The surface that this minibinder covers on bacterial 2,3-dihydro-2,3-dihydroxybenzoate dehydrogenase is a largely hydrophobic one, formed by a β-strand and the helices on either side of it. All structures and binding outcomes here are a model's predictions, and none has been measured.

Target sequence: MIFQTKTVWVTGAGKGIGYATALAFVDAGARVIGFDREFTQESYPFATEVMDVADAGQVAQVCQRVLQKTPRLDVLVNAAGILRMGATDALSVDDWQQTFAVNVGGAFNLFSQTMAQFRRQQGGAIVT

Starting binder sequence: SSSSEETEELIEEAIEIIVEALENGEDIEEAVETFKEVVEEQLEDGEIEPVVVPVSYTSSNTERATELLIELAEAALEKGVNIIIFVQNFN

At the start, the binder's second strand, residues 83 to 87, pairs through backbone hydrogen bonds with target Leu76 and Asn78. Its third helix lies across target Phe3, Ile17, Thr21, Ala24 and Phe25, while its loop residues 48 to 50 meet the target helix bearing Met115, Phe118, Arg119 and Gln122. Each variant is made from and compared with the baseline, the best design so far.

I70P, in the binder's third helix, is predicted to weaken binding. Ile70 nestles against target Phe3, Ala24 and Phe25, whereas the proline variant cannot be placed reliably on the target. Proline lacks the backbone NH that a helix needs, so it probably disturbs the helix as well as the packing. The starting design remains the baseline.

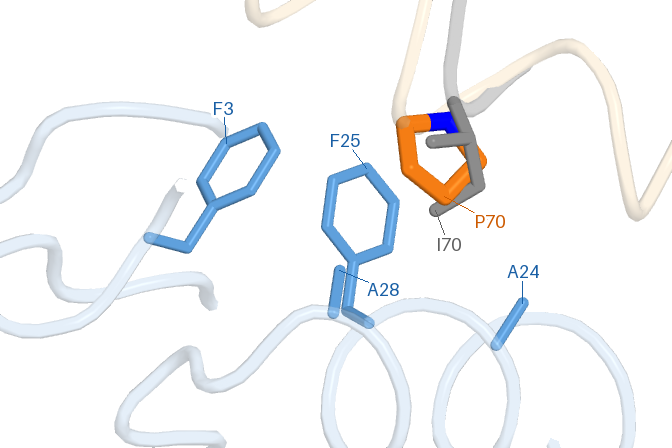
I70P is shown with the old side chain in gray, the new one in orange, and target Phe3, Ala24, Phe25 and Ala28 in blue. Only one of the repeated predictions is pictured each time, with dashes for its possible hydrogen bonds; the discussion ignores those that don't recur across predictions.

With the loop change E49D, computed binding goes down. Glu49 forms a salt bridge with target Arg119. Asp49 keeps that bridge and also touches target Met115, while binder Phe86 gains contact with target Ala107. The shorter side chain may pair less comfortably, but the contacts do not explain the loss. Glu49 stays.

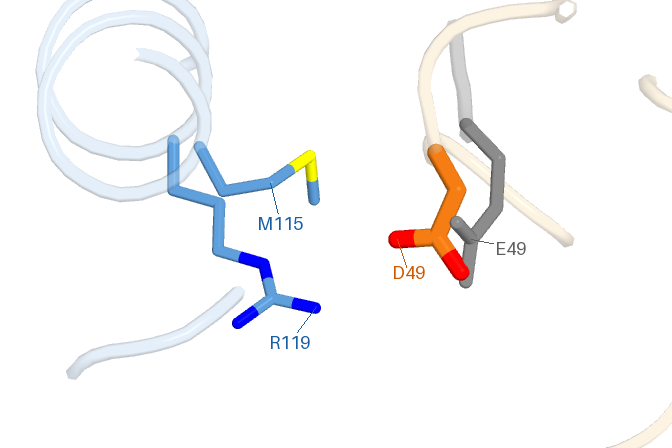
E49D is shown beside target Met115 and Arg119.

Y57H and I84L, one in each binder strand, together lower computed binding sharply. In the baseline, Tyr57 rests on target Ile17, and Ile84 fits among target Leu76, Phe111 and Phe118. The variant yields no dependable bound arrangement. Histidine is smaller and more polar than tyrosine, and leucine favors strands less than isoleucine does, so either could be responsible. Neither is kept.

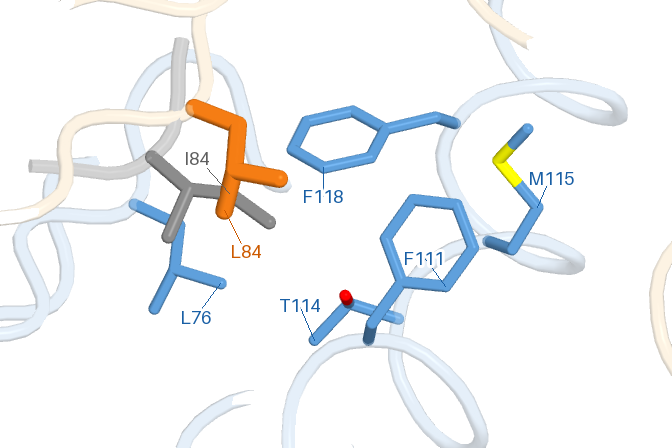
I84L is shown among target Leu76, Phe111, Thr114, Met115 and Phe118.

The pair P54T and T66V is predicted to strengthen binding. In the first strand, Pro54 lies against target Trp96, while Thr54 has no lasting partner. In the third helix, Thr66 only grazes the target, but Val66 settles against target Ile17 and Ala20. Exchanging a hydroxyl for a methyl plausibly suits this nonpolar patch, although the two changes cannot be credited separately. Elsewhere, binder Phe86 gains target Ala107 and binder Glu49 loses its salt bridge. Both changes enter the baseline.

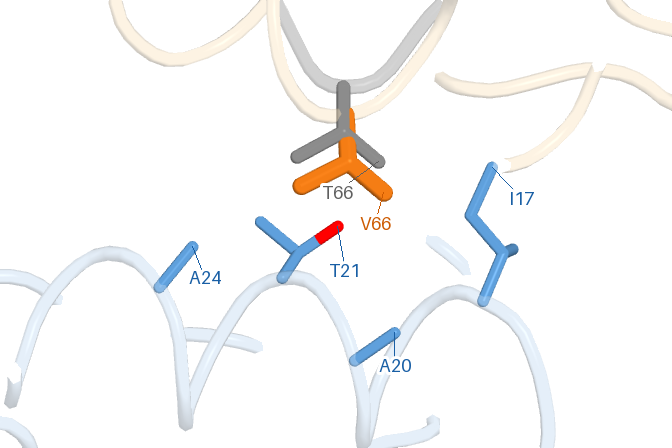
T66V is shown facing target Ile17, Ala20, Thr21 and Ala24.

Computed binding goes up with F90L, in the binder's terminal loop. In the current baseline, Phe90 only brushes target Leu83, Met85 and Gly86, and Leu90 makes no consistent contact. The salt bridge from binder Glu49 to target Arg119 returns, but nothing at position 90 itself clearly accounts for the gain. Leu90 is carried forward.

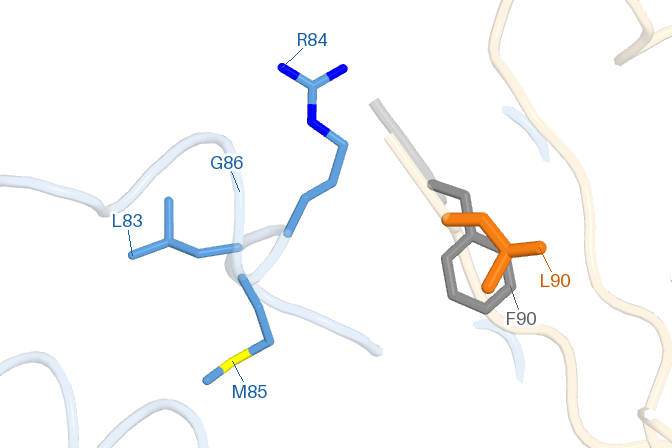
F90L is shown near target Leu83, Arg84, Met85 and Gly86.

N82P, just before the second strand, leaves predicted binding about the same. Asn82 touches target Asp74 and Phe118, and Pro82 keeps only Phe118. The binder shifts, bringing its Leu77 against target Asp74 and its Phe86 against target Phe111, while the Glu49 salt bridge opens. These gains and losses may cancel, and the baseline keeps Asn82.

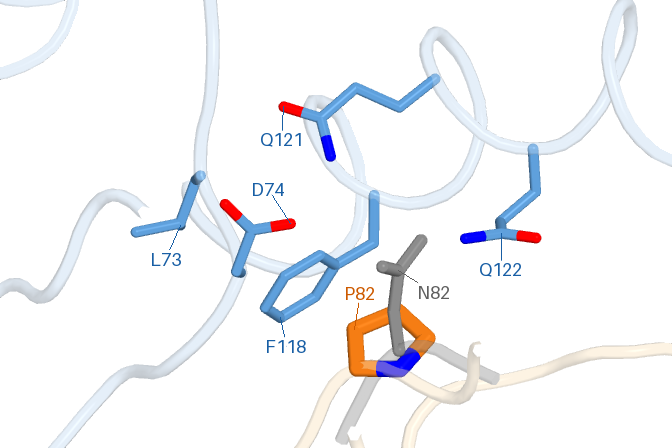
N82P is shown with target Leu73, Asp74, Phe118, Gln121 and Gln122.

V66F is predicted to weaken binding greatly. Phe66 meets the same target residues as Val66, namely Ile17 and Ala20. However, binder Thr62, one helical turn away, loses its hold on Ile17, and a new contact between binder Phe86 and target Phe111 does not compensate. The ring is probably too bulky for the space between the two helices. Val66 stays.

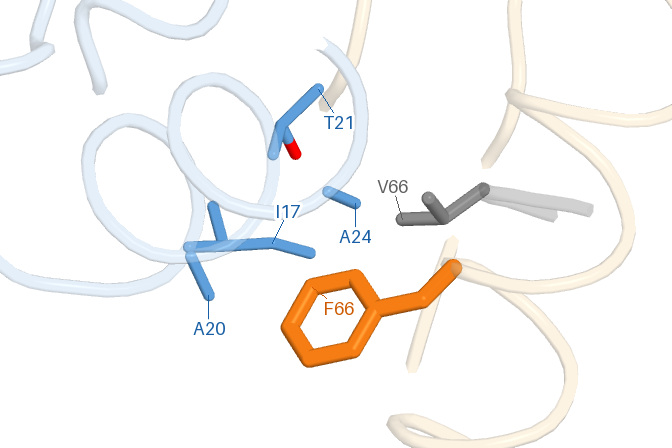
V66F is shown against target Ile17, Ala20, Thr21 and Ala24.

E71I, in the third helix, raises computed binding. Neither Glu71 nor Ile71 is in sustained contact with the target, so the interface offers no direct explanation. An effect on the binder's own packing or charge is possible. The change joins P54T, T66V and F90L in the baseline.

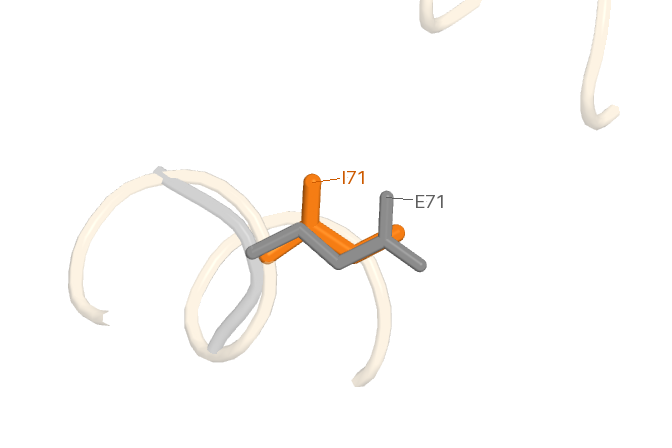
E71I is shown with no target residue close enough to be drawn.

With I85A, in the middle of the second strand, computed binding holds roughly steady. Ala85 gives up the isoleucine's contact with target Val77 but retains the backbone hydrogen bonds to target Leu76 and Asn78. This suggests that the main chain matters more here than the side chain. The change is not adopted.

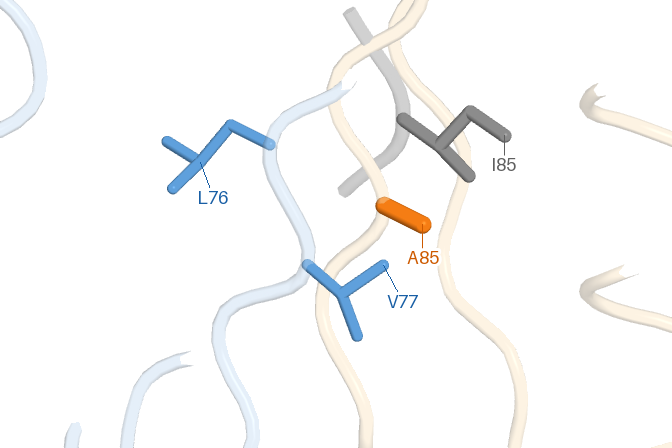
I85A is shown alongside target Leu76 and Val77.

L69R, in the third helix, sends computed binding far down. Leu69 sits against target Thr21. Arg69 keeps that contact and reaches target Val127, but the binder moves, and its Tyr57 and Val66 both leave target Ile17. Binder Ile48 trades target Gln122 for Arg119, and binder Leu77 picks up target Asp74 and Gly124. A long, charged side chain seems hard to accommodate in this mostly nonpolar region. Leu69 is retained.

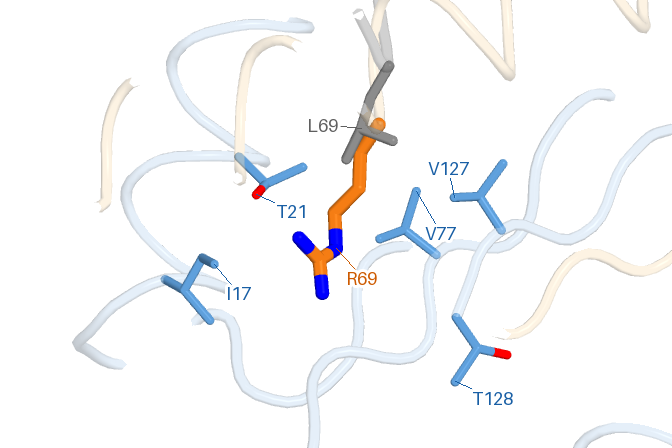
L69R is shown with target Ile17, Thr21, Val77, Val127 and Thr128.

Together, the second-strand changes F86R and V87Y make little difference to predicted binding. Phe86 contacts target Asn78, Ala107 and Phe111, whereas Arg86 merely skims Asn78. Tyr87 preserves the valine's contacts with target Ile17 and Ala79 and its backbone pairing with Asn78, and it extends to target Val77 and Thr21, hydrogen bonding to the latter. Several other contacts rearrange, and the Glu49 salt bridge is lost. The tyrosine may repay what the arginine costs, but neither is tested alone. The baseline is unchanged.

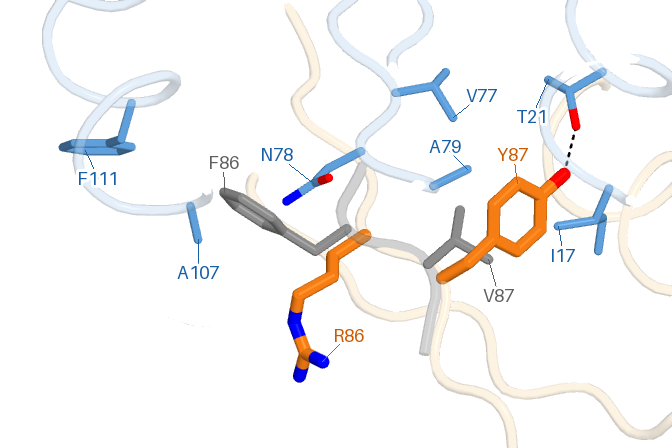
F86R and V87Y are shown among target Ile17, Thr21, Val77, Asn78, Ala79, Ala107 and Phe111.

I85Y has no clear effect on computed binding. Tyr85 keeps the isoleucine's backbone hydrogen bonds and its contact with target Val77. It also reaches target Val75, which binder Ala73 now loses, and a few neighboring contacts appear. Since alanine and tyrosine fare alike, side-chain size seems to count for little here while the strands stay paired. Ile85 remains.

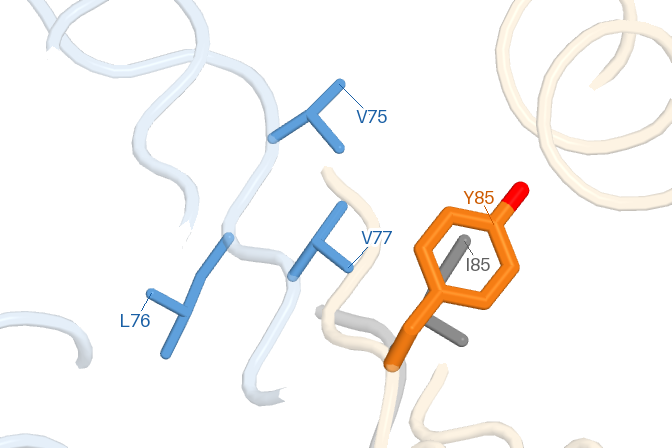
I85Y is shown next to target Val75, Leu76 and Val77.

Predicted binding stays about level with the loop change I48Y. Tyr48 leans on target Gln122, as Ile48 does. New contacts elsewhere, including binder Val52 with target Phe111, come with loss of the Glu49 salt bridge. The larger ring finds no additional partner, which may be why it brings no benefit, and it is not kept.

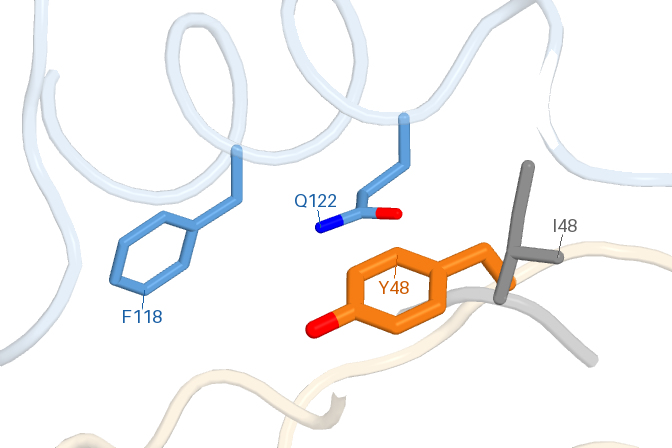
I48Y is shown near target Phe118 and Gln122.

A65P combined with I84F is predicted to weaken binding. Position 65 hardly reaches target Ile17 as either alanine or proline, but proline could strain the third helix. Phe84 holds on to target Leu76 and Phe111 while losing the isoleucine's contact with Phe118. The cost could come from the helix, the poorer fit of the ring, or both, and the pair is dropped.

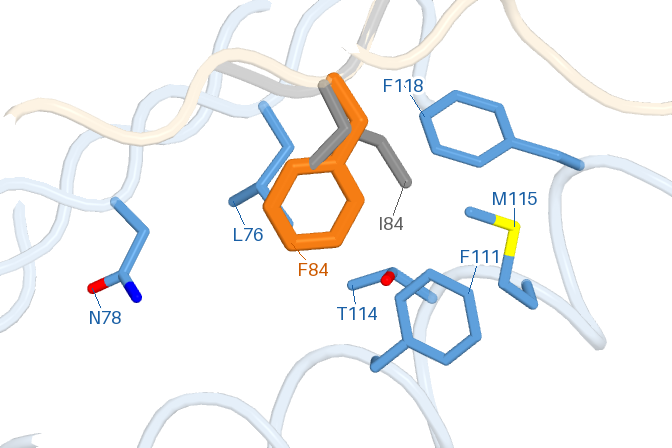
I84F is shown among target Leu76, Asn78, Phe111, Thr114, Met115 and Phe118.

E78Q, near the end of the third helix, leaves computed binding essentially unchanged. Glu78 is at the limit of reach of target Ile2, and the neutral Gln78 makes fuller contact with it. This peripheral contact appears to be worth little, and Glu78 stays.

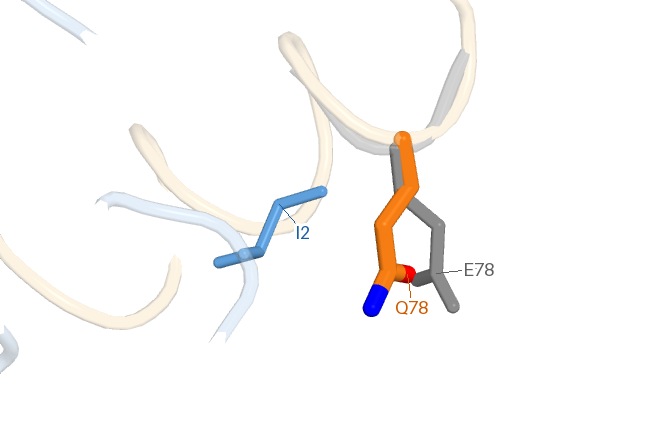
E78Q is shown beside target Ile2.

With P50R and E74K, computed binding falls. Pro50 lies against target Met115 and Phe118, but Arg50 keeps only Met115. The binder shifts, and the same loop loses both the contact of Ile48 with target Gln122 and the Glu49 salt bridge. In the third helix, Lys74 touches target Ile2 and Phe3 just as Glu74 does. The contacts point toward the loop, though the charge reversal at 74 may also contribute. Neither change is kept.

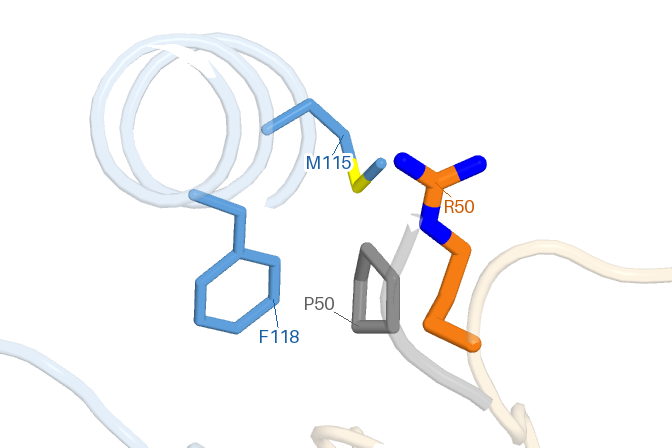
P50R is shown with target Met115 and Phe118.

L77Y, in the third helix, lowers predicted binding. Leu77 fits among target Phe3, Lys6 and Val75, whereas Tyr77 reaches only Lys6. Binder Ile70, Asn82 and Ile48 also part from target Phe3, Asp74 and Gln122, respectively. The long, rigid ring apparently cannot occupy the hollow that leucine fills, so Leu77 remains.

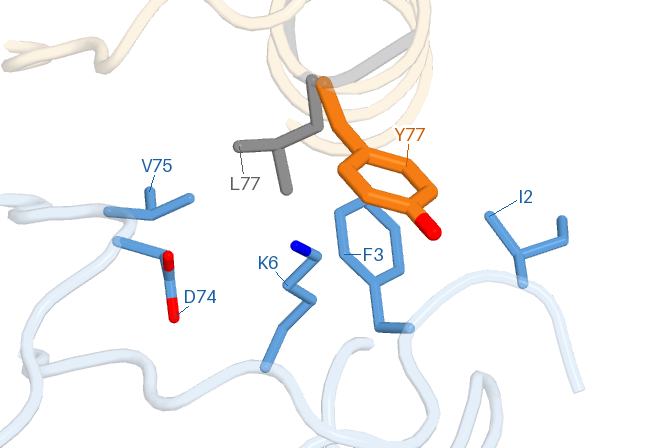
L77Y is shown amid target Ile2, Phe3, Lys6, Asp74 and Val75.

The variant carrying I48T and L69H is predicted to bind about as well as the baseline. Thr48 replaces the isoleucine's packing on target Gln122 with a backbone hydrogen bond. His69 keeps target Thr21 and adds Phe25 and Val77, while binder Val66 loses target Ile17. Histidine is shorter than arginine and usually neutral, which may make it easier to house, although the accompanying change could mask a cost. Neither is carried forward.

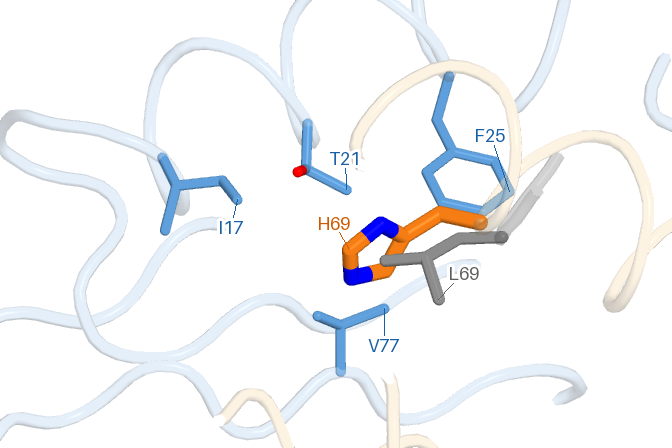
L69H is shown facing target Ile17, Thr21, Phe25 and Val77.

Computed binding scarcely moves with L69V. Val69 touches target Phe25 in place of the leucine's partner, Thr21. Binder Leu77 and Ile84 gain target Asp74 and Thr114, respectively, while binder Ile85 loses target Val77. A smaller nonpolar side chain seems acceptable here without offering an advantage, and Leu69 stays.

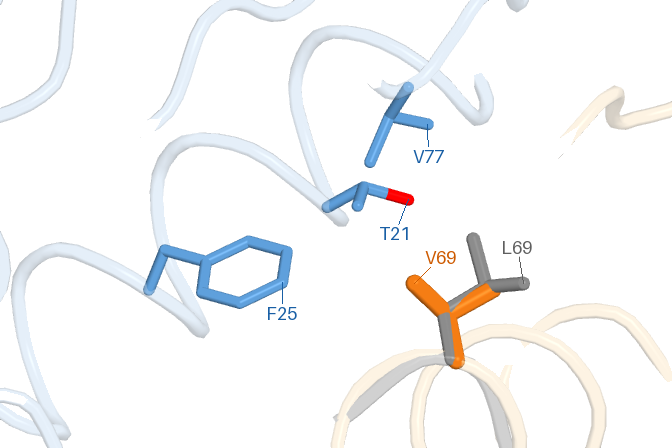
L69V is shown with target Thr21, Phe25 and Val77.

The best design overall carries P54T, T66V, E71I and F90L. Its predicted binding is far stronger than that of the start, and its interface is modelled with confidence.

Final binder sequence: SSSSEETEELIEEAIEIIVEALENGEDIEEAVETFKEVVEEQLEDGEIEPVVVTVSYTSSNTERAVELLIILAEAALEKGVNIIIFVQNLN

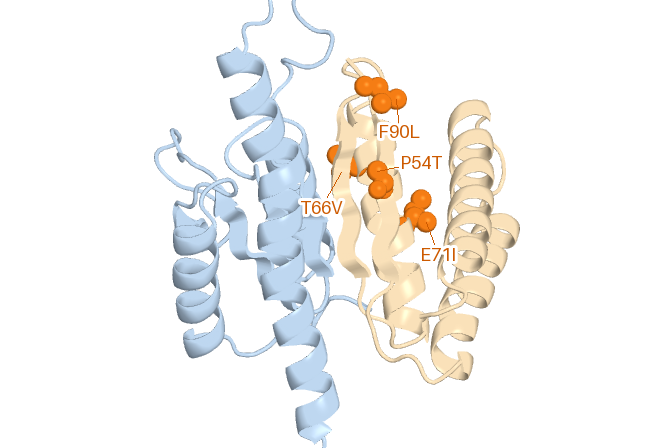
The whole final complex is shown with the target in pale blue, the binder in pale orange, and the side chains that differ from the start as orange spheres.

For this target, the predictions favor a binder that pairs a strand with the backbone of target Asp74, Leu76 and Asn78 and covers the hydrophobic surface on both sides. In that strand, binder position 85 tolerates small or large side chains. Isoleucine is the safest choice at 84, against target Leu76, Phe111 and Phe118, although its replacements are tested only in pairs. Binder Phe86 and Val87 extend the packing, and arginine with tyrosine does about as well.

Along the binder's third helix, the predictions favor aliphatic side chains of modest size: valine at 66 against target Ile17 and Ala20, an uncharged residue at 69, isoleucine at 70 against target Phe3, Ala24 and Phe25, and leucine at 77 against target Phe3 and Val75. In the binder loop, they support keeping Glu49 near target Arg119 and probably Pro50 on target Met115 and Phe118, while position 48 is permissive. Binder Ile71 and Leu90 are favored without steady target contact. The things to avoid are proline within the third helix, large aromatic rings at 66 or 77, arginine at 69 and aspartate at 49. Additional contacts alone are no assurance of stronger predicted binding.